How does an antibody hold a surface where oily and charged side chains sit side by side? This site, on a DUF1428 domain-containing protein from Pseudomonadota, is made of helices and a loop that mix methionine, proline and isoleucine with arginine and glutamate. Covering nonpolar groups generally favors binding, but stripping water from a charge is costly unless it finds a new partner.

The target sequence: MSYIDGFLIAVSDENRQKFIDHANIIDRIFLELGATRIVEGWGDDVPAGKVTDFGKAVQAKPGETVCFSWIEWPDKATRDAAMAKMRTDPRMMAEPMPFDGQRMVFGGFEPVVDLTA

The starting antibody Fv: VH: DVQLQESGPSLVKPSQTLSLTCSVTGDSNNNNFWSWIRKFPGNRLEYMGFVNPEGPTWYNPSLKSRISITRDTSKNQYYLDLNSVTTEDTATYYCANSAYNYWGQGTLVTVSA VL: DIVLTQSPATLSVTPGNSVSLSCRASQSGKFTYHWYQQKSHESPRLLIKYPKLRISGIPSRFSGSGSGTDFTLSINSVETEDFGMYFCQQAGPDGITFGGGTKLEIK

This is the structural model for those sequences.
């Protein structure tokens, strides 16, 4: 069964390129560890909501853009092994996050609908 | 405005445990990795290990049986314990997050009878 | 274990001239590479990572290049404040190691 990790990240607009550069390093490590596809989405048309929205979910500040990202895995076992390895991988300490990690929202998801065109 | 300060003994006898503390101030971000790096006489650097906010510690394999790096998040302090020291462990010890250029000033520890 | 070999061990240069410092890895792989400077009586500081991304606040005369097993730190028009030790570092899946260093000194 395939598996997905999802992320919402508030990134300062001035750090857009730093975010892209960081992602290209970190995402290749995830691919090495068995991820099958990774997408980093820079917020383009993100509407505000009355009760909640993407911006509220990450406490986005003025001048920040919400990024929506995900990692596709072939199965949960591969994902769990990769996440465990990432926690001890020395390359992680060389990768400063160009965003506030405390406001990052993330989690693992079992696909319940998985359609392809 | 992150500040790091190493503290601990400057002289340790062979076979004892070297214990150092890294005190961190000005860091409200809990995502930092904190590491210990040492510089030997003759200017050789060794990356000893690191701890991250949520997970396991990495240790240099050359030290794995002797090293422990731990944290106390309530005090914002990070600790190095190096067991069974010899004169070859004489070095200047730094706590750091080198990726952000946060370094302590370093503390010289001499291992001598 | 990855061994990083830096050459030359000592590099004497007249201020205003350009230099290149070499770092060679004992094997290729999925490693990240960084360059550090340490002046006398100071803590090390990160100059370059990946191996070509200059850290904020580092003068533009510093640049990094290389791939595979061979990496270079270039200093264009060396200034007197640049003298000191330079270390390369790798981070890989199984460890972190430093090179032996190059001493940059006034000729």
């Amino acid at each position: 069964m395939s598996y997905i990790d999802g992320f919402l990240i508030a990134v300062s607009d001035e750090n857009r390129q730093k975010f892209i550069d960081h992602a290209n390093i970190i995402d290749r490590i995830f691919l090495e560890l068995g991820a099958t596809r990774i997408v980093e989405g820079w917020g383009d048309d993100v509407p505000a909501g009355k009760v909640t929205d993407f911006g509220k979910a990450v406490q986005a500040k003025p001048g920040e853009t919400v990024c929506f990202s995900w990692i596709e895995w072939p199965d949960k076992a591969t994902r769990d092994a990769a996440m465990a390895k990432m926690r001890t991988d020395p390359r992680m300490m060389a990768e400063p996050m160009p965003f506030d990690g405390q406001r990052m929202v993330f989690g693992g998801f079992e696909p319940v609908v998985d359609l392809t065109a | 405005d992150v500040q790091l300060q190493e503290s601990g003994p400057s002289l340790v006898k062979p076979s004892q445990t070297l214990s150092l503390t890294c005190s961190v101030t000005g860091d409200s971000n809990n995502n930092n990795f904190w590491s210990w790096i040492r510089k030997f006489p003759g200017n050789r650097l060794e990356y000893m290990g690191f701890v991250n906010p949520e997970g396991p510690t990495w240790y240099n394999p050359s030290l794995k049986s002797r090293i422990s790096i731990t944290r106390d998040t309530s005090k914002n302090q990070y600790y190095l314990d190096l067991n069974s020291v010899t004169t070859e462990d004489t070095a200047t010890y730094y706590c750091a997050n080198s990726a952000y250029n946060y370094w302590g000033q370093g503390t010289l520890v001499t291992v001598s009878a | 274990d990855i061994v990083l070999t830096q050459s030359p061990a000592t590099l004497s240069v007249t201020p205003g001239n350009s230099v290149s410092l070499s770092c060679r890895a004992s094997q290729s792989g999925k490693f990240t590479y960084h360059w550090y400077q340490q002046k006398s009586h100071e803590s090390p500081r990160l100059l370059i990572k990946y191996p070509k991304l200059r850290i904020s606040g580092i003068p533009s005369r510093f640049s990094g290049s290389g791939s595979g097993t061979d990496f270079t730190l270039s200093i264009n028009s060396v200034e007197t404040e640049d003298f000191g030790m330079y270390f390369c570092q790798q981070a890989g899946p199984d460890g972190i190691t430093f090179g032996g260093g190059t001493k940059l000194e006034i000729k």

All structures and outcomes here are computed, so every verdict on binding is a prediction drawn from a modelled interface, not a measurement. Numbering runs sequentially along each chain. Antibody residues are marked heavy-chain or light-chain, and unmarked residues belong to the target.

What does heavy-chain Y100H + light-chain Y50L do to the starting design? The heavy-chain tyrosine rests on target Pro96 and hydrogen-bonds to the Met97 backbone, while the light-chain one contacts Ile25 and hydrogen-bonds to Glu95. The pair is predicted to be tolerated without gain, so the start remains the running best. Histidine only grazes Met93, and leucine keeps just Ile25. The contacts do not explain why losing hydrogen bonds costs so little.

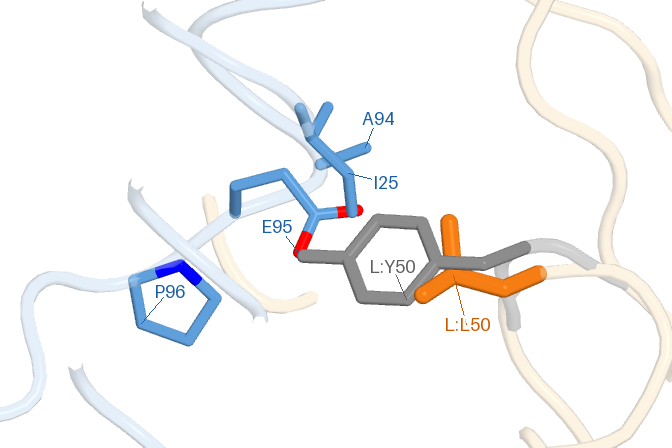
Light-chain Y50L beside target Ile25 and Glu95, with the old side chain gray, the new one orange and target residues blue. In every panel, a dashed line is a polar contact in that particular model; only those that persist from model to model count as bonds in the text.

How does light-chain A91Y + I96L fare, given that the alanine lies against target Arg91 and the isoleucine against Pro90 and Met93? It ranks lower and is dropped. No reliable binding geometry emerges, so crowding by the tyrosine is only a guess.

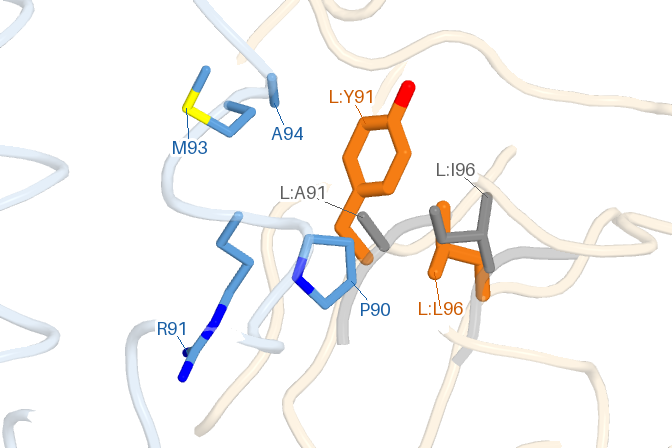
Light-chain A91Y + I96L near target Pro90, Arg91 and Met93.

What follows from heavy-chain S98V + light-chain G92S? The original serine brushes target Met93, and the glycine skims Asp89, Pro90 and Arg91. The modelled interface improves greatly, and both mutations enter the running best. Valine settles against Met93, while the new serine makes only light contact. Heavy-chain Glu54 gains a salt bridge to Arg87 and heavy-chain Ala99 a backbone hydrogen bond to Met93, though light-chain Pro93 loses its bond to Lys85. A nonpolar neighbor plausibly suits the methionine, but neither mutation is tested alone.

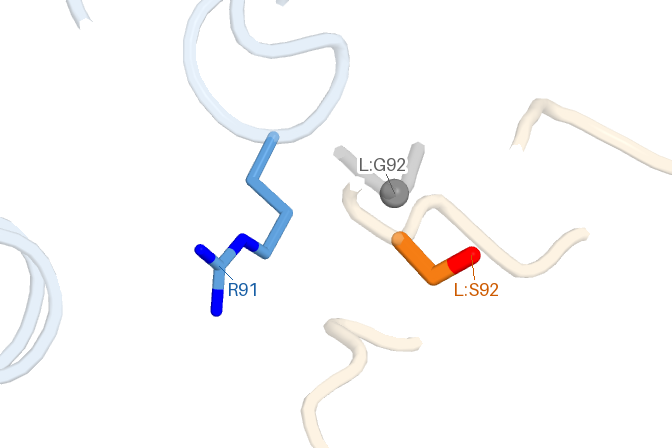
Light-chain G92S beside target Arg91.

What about light-chain Y50V + A91N? The tyrosine meets target Ile25 and Glu95, and the alanine now meets Pro90 and Arg91. The predicted effect is strongly negative, and the running best stands. The model cannot place this antibody with confidence, so no particular contact can be blamed.

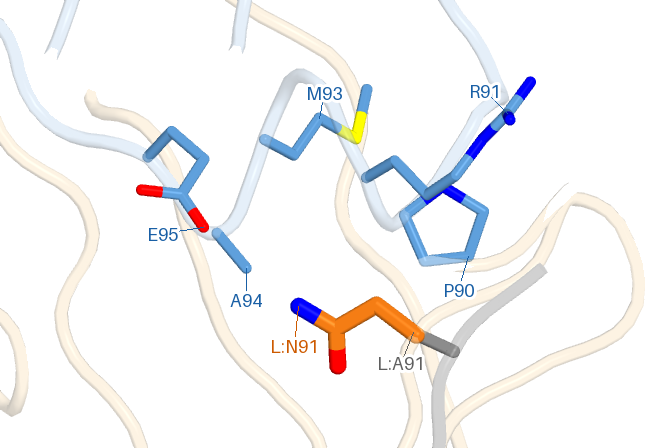
Light-chain A91N near target Pro90, Arg91 and Ala94.

Where does heavy-chain F33W + N52T lead? The phenylalanine covers target Met92 and Met93, and the asparagine hydrogen-bonds to the Arg87 backbone. The ranking hardly moves, and the pair is not kept. Tryptophan extends to Thr88 and Asp89, but threonine loses the hydrogen bond, and the salt bridge to Arg87 disappears. Wider packing may offset the polar losses.

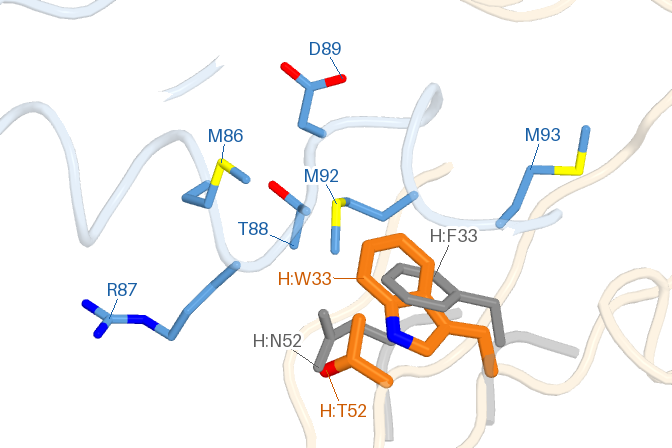
Heavy-chain F33W + N52T with target Arg87, Thr88, Met92 and Met93.

How does the interface respond to heavy-chain F33L + light-chain Y50F? The original phenylalanine lies on target Met92 and Met93, and the tyrosine on Ile25 and Glu95. This step is predicted to be neutral, leaving the running best in place. Leucine keeps Met93, and the new ring contacts Ile25 and Ala94 without bonding to Glu95. Heavy-chain Phe50 and Pro56 take over target Met92, which may compensate.

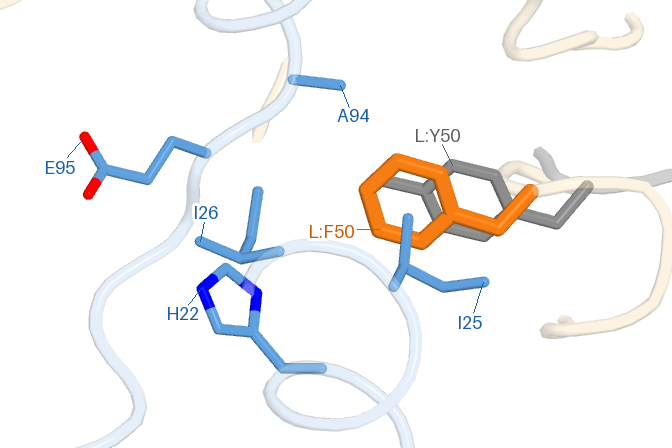
Light-chain Y50F among target Ile25, Ala94 and Glu95.

What comes of heavy-chain P56V + Y100S, where the proline leans on target Arg87 and the tyrosine on Pro96? The modelled interface deteriorates. Both replacements scarcely reach those partners, and heavy-chain Ala99 loses its backbone bond to Met93. Thinner packing at two places is a likely cause.

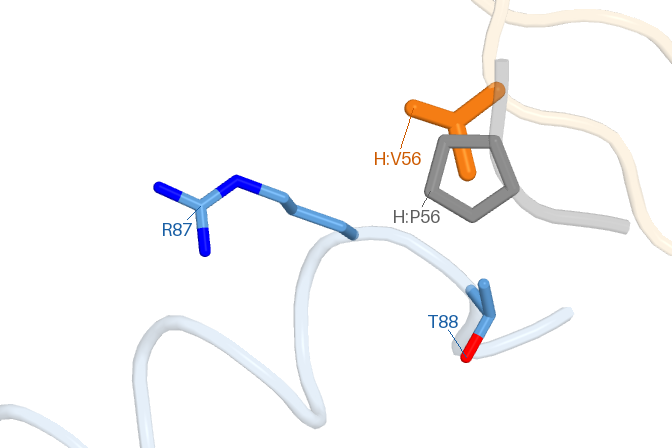
Heavy-chain P56V beside target Arg87 and Thr88.

What happens with heavy-chain N32Q + light-chain T32F? The asparagine has no lasting target contact, while the threonine sits against Arg91. The design ranks much higher and becomes the running best. Glutamine also stays out of contact, whereas phenylalanine keeps Arg91 and adds Ile25 and Ile29. An aromatic ring can cover both isoleucines while lying along an arginine, making it the likelier contributor, although the step does not isolate it.

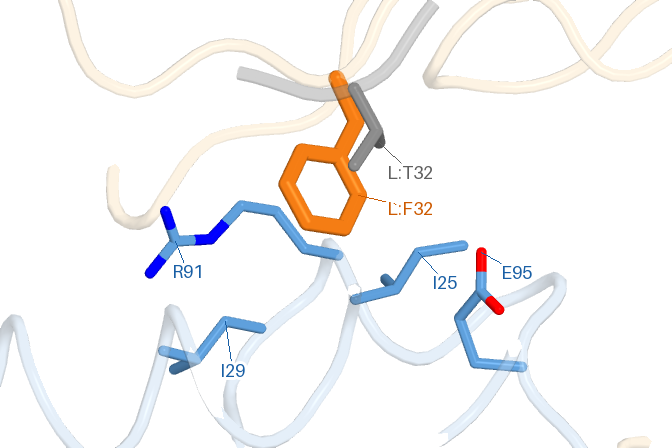
Light-chain T32F with target Ile25, Ile29 and Arg91.

How does heavy-chain A99G + light-chain I96V compare with this running best? The alanine touches target Ala94 and Pro96, and the isoleucine touches Pro90 and Met93. The pair is predicted to be damaging. Glycine makes a backbone hydrogen bond to Met93 but gives up the alanine's packing, and valine reaches only Pro90. Each mutation removes just one carbon, suggesting a close fit here.

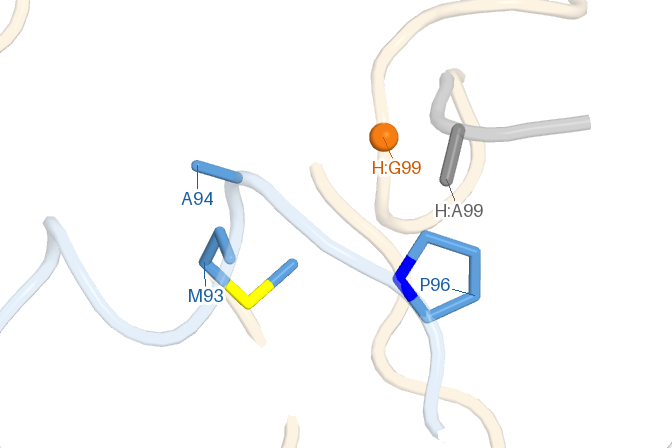
Heavy-chain A99G near target Met93, Ala94 and Pro96.

What is the effect of heavy-chain F33W + light-chain P93V? The phenylalanine now rests on target Met92, Glu95 and Pro96, and the proline on Arg91. The modelled interface deteriorates sharply. Tryptophan hydrogen-bonds to the Met93 backbone and valine moves to Lys85 and Asp89, but the antibody shifts. Light-chain Lys30 leaves Glu32, and light-chain Lys49 loses its bond to Ala94. The new contacts seem to come at the expense of the overall fit.

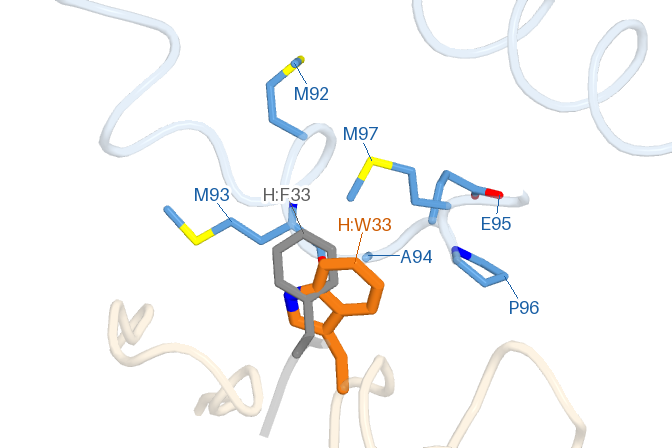
Heavy-chain F33W along target Met92 through Met97.

And heavy-chain N30S + V98F? Here the asparagine only skims target Gln102, and the valine now only skims Met93. The predicted effect is negative. Serine finds no stable partner, phenylalanine merely brushes Ala94, and heavy-chain Ala99 loses its packing on that same residue. The ring may disturb its neighbor while burying little itself.

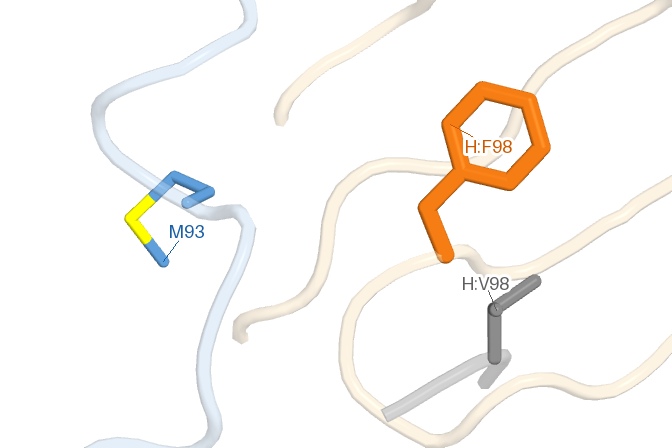
Heavy-chain V98F beside target Met93.

Where does heavy-chain F33W + W58L rank? The phenylalanine contacts target Met92, Glu95 and Pro96, and the original tryptophan lies on Pro90. It ranks far below the running best. The new tryptophan contacts Met92 and Met93, and leucine still reaches Pro90. Since heavy-chain F33W is tolerated in an earlier pairing, suspicion falls on losing the broad aromatic face over Pro90, though the surrounding design has also changed.

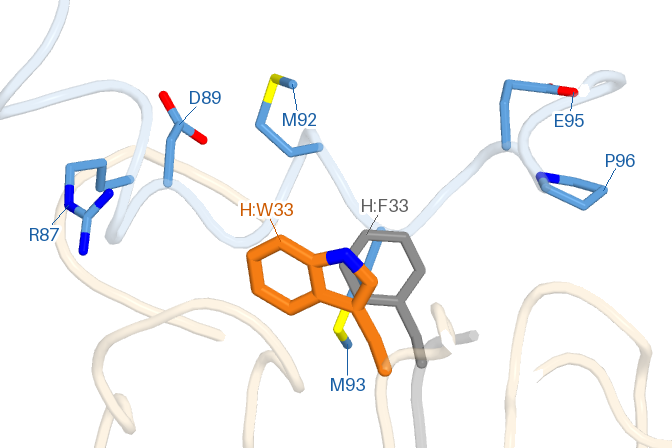
Heavy-chain F33W with target Met92, Met93, Glu95 and Pro96.

What does heavy-chain P56D + light-chain P93V bring? These prolines sit against target Met92 and Arg91, respectively. Replacing them is predicted to be severely damaging. Aspartate forms a salt bridge with Arg87, and valine meets Leu33, Lys85 and Asp89, but both original contacts go, as does that of light-chain Lys30 with Glu32. Proline also restricts the backbone, so the loops may lose a useful shape that a salt bridge cannot repay.

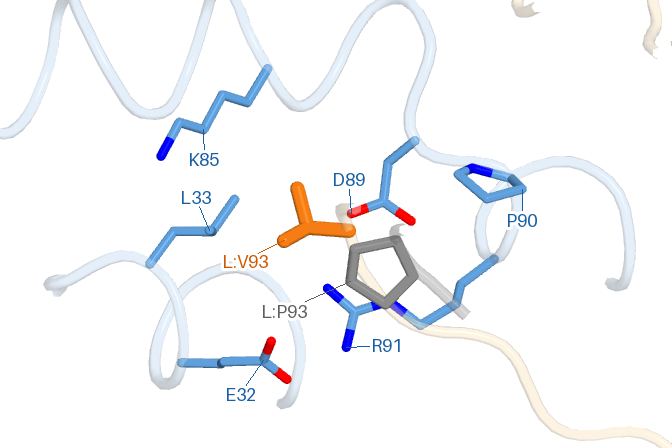
Light-chain P93V among target Leu33, Lys85, Asp89 and Arg91.

How does heavy-chain A99T + light-chain H34V turn out? The alanine nestles against target Ala94 and Pro96, and the histidine against Met93. This design ranks lower. Threonine hydrogen-bonds to the Met93 backbone and contacts Glu95 and Pro96, while valine loses touch with the target. The added bond apparently fails to make up for the packing given up.

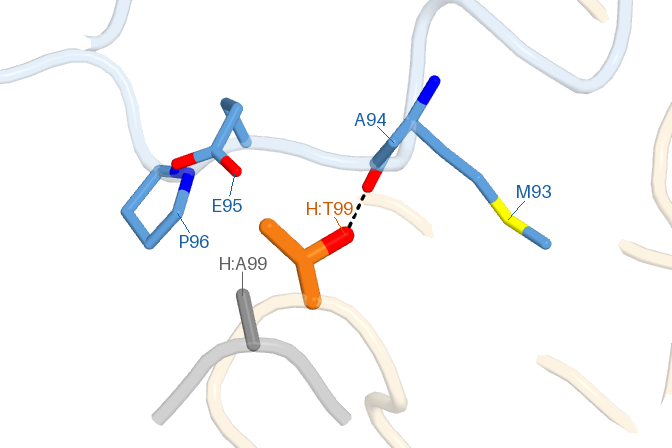
Heavy-chain A99T along target Met93 through Pro96.

What of heavy-chain P56S + T57Y? The proline contacts target Met92, and the threonine shares a backbone hydrogen bond with Arg87. The predicted effect is negative. Serine only grazes Arg87 and Thr88, and tyrosine grazes Thr88 without the bond. Backbone bonds depend on loop geometry, which these mutations may alter.

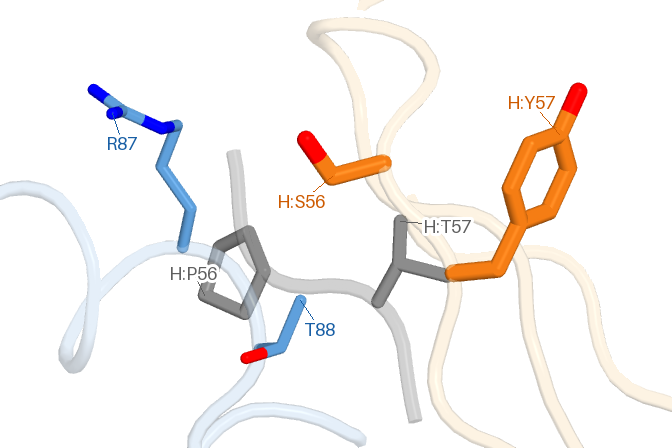
Heavy-chain P56S + T57Y near target Arg87 and Thr88, with the old binder laid onto the new pose.

What results from light-chain L53Y + A91W, where the leucine brushes target Ile25 and the alanine rests on Arg91? The modelled interface deteriorates. Tyrosine makes no lasting contact, while tryptophan spreads over Pro90, Arg91 and Ala94. The antibody shifts, losing heavy-chain contacts with Met92, Met93 and Ala94, so the large ring may be levering the other chain away.

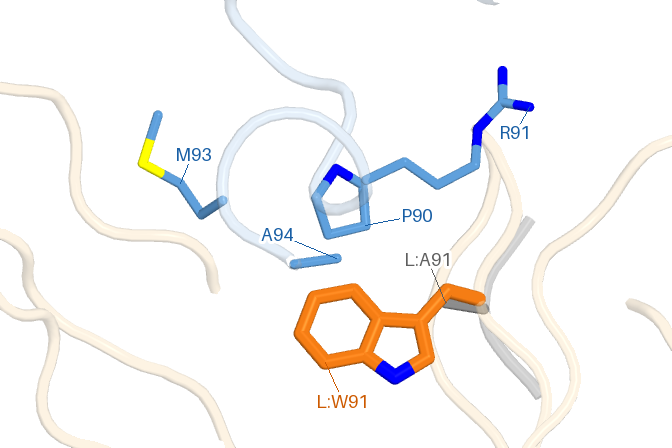
Light-chain A91W with target Pro90, Arg91, Met93 and Ala94.

How does the design take heavy-chain F33L + Y100F? The original phenylalanine spans target Met92, Glu95 and Pro96, and the tyrosine also meets Pro96. It ranks much lower. Leucine contacts only Met93, and the new phenylalanine finds no steady partner. The binding geometry moves, parting heavy-chain aromatics from Pro90 and Met93. Each position tolerates a change in an earlier design, so removing both contacts with Pro96 at once may be the problem.

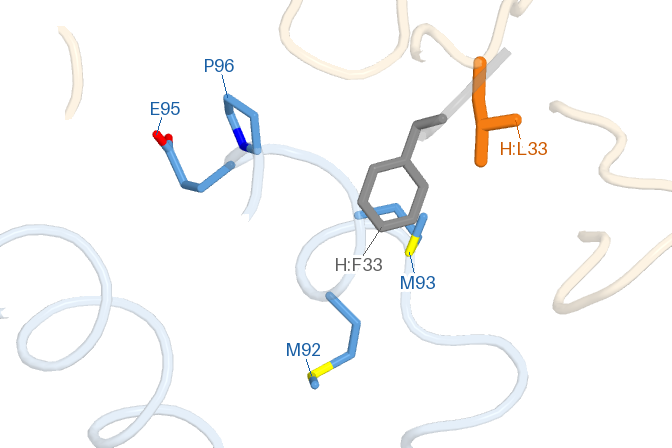
Heavy-chain F33L near target Met92, Met93, Glu95 and Pro96.

What does heavy-chain N30Y + light-chain I96Y do? The asparagine just reaches target Gln102, and the isoleucine lies against Pro90 and Met93. The pair is predicted to be highly damaging. The heavy-chain tyrosine has no stable contact, while the light-chain one keeps both partners and hydrogen-bonds to the Pro90 backbone. These contacts do not explain the loss, though crowding is possible.

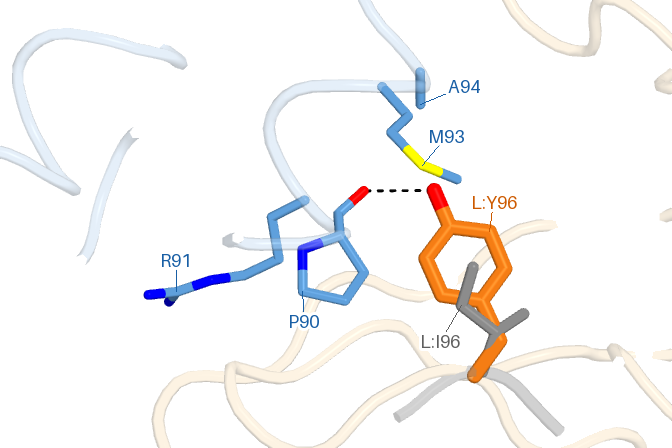
Light-chain I96Y beside target Pro90 and Met93.

The best design overall carries heavy-chain N32Q + S98V and light-chain T32F + G92S. It ranks far higher than the start, and its interface is predicted with confidence.

Its sequence: VH: DVQLQESGPSLVKPSQTLSLTCSVTGDSNNNQFWSWIRKFPGNRLEYMGFVNPEGPTWYNPSLKSRISITRDTSKNQYYLDLNSVTTEDTATYYCANVAYNYWGQGTLVTVSA VL: DIVLTQSPATLSVTPGNSVSLSCRASQSGKFFYHWYQQKSHESPRLLIKYPKLRISGIPSRFSGSGSGTDFTLSINSVETEDFGMYFCQQASPDGITFGGGTKLEIK

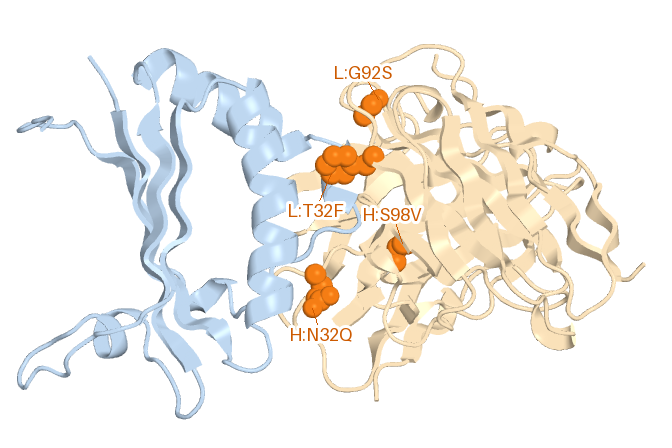
The whole final complex, with the target pale blue, the binder pale orange and side chains that differ from the start as orange spheres.

The predictions favor close, largely nonpolar packing over the target stretch from Pro90 to Pro96. Heavy-chain Phe33, Tyr47, Phe50, Trp58 and Tyr100 supply aromatic faces for its prolines and methionines, helped by light-chain His34 and Ile96. The large predicted gains come with valine at heavy-chain 98, near Met93, and phenylalanine at light-chain 32, linking Arg91 to Ile25 and Ile29, each introduced with a partner mutation. Polar anchors complete the fit: light-chain Lys49 pairs with Glu95, and the backbone of heavy-chain Thr57 bonds to that of Arg87.

The models also favor keeping small alanines at heavy-chain 99 and light-chain 91, isoleucine at light-chain 96, and prolines at heavy-chain 56 and light-chain 93. Light-chain 50 appears more permissive, accepting leucine or phenylalanine against Ile25. Because the mutations come in pairs, these preferences are inferences. What the predictions discourage is adding bulk where the fit is already close, trimming several nonpolar contacts together, and trading established packing for an extra hydrogen bond or salt bridge.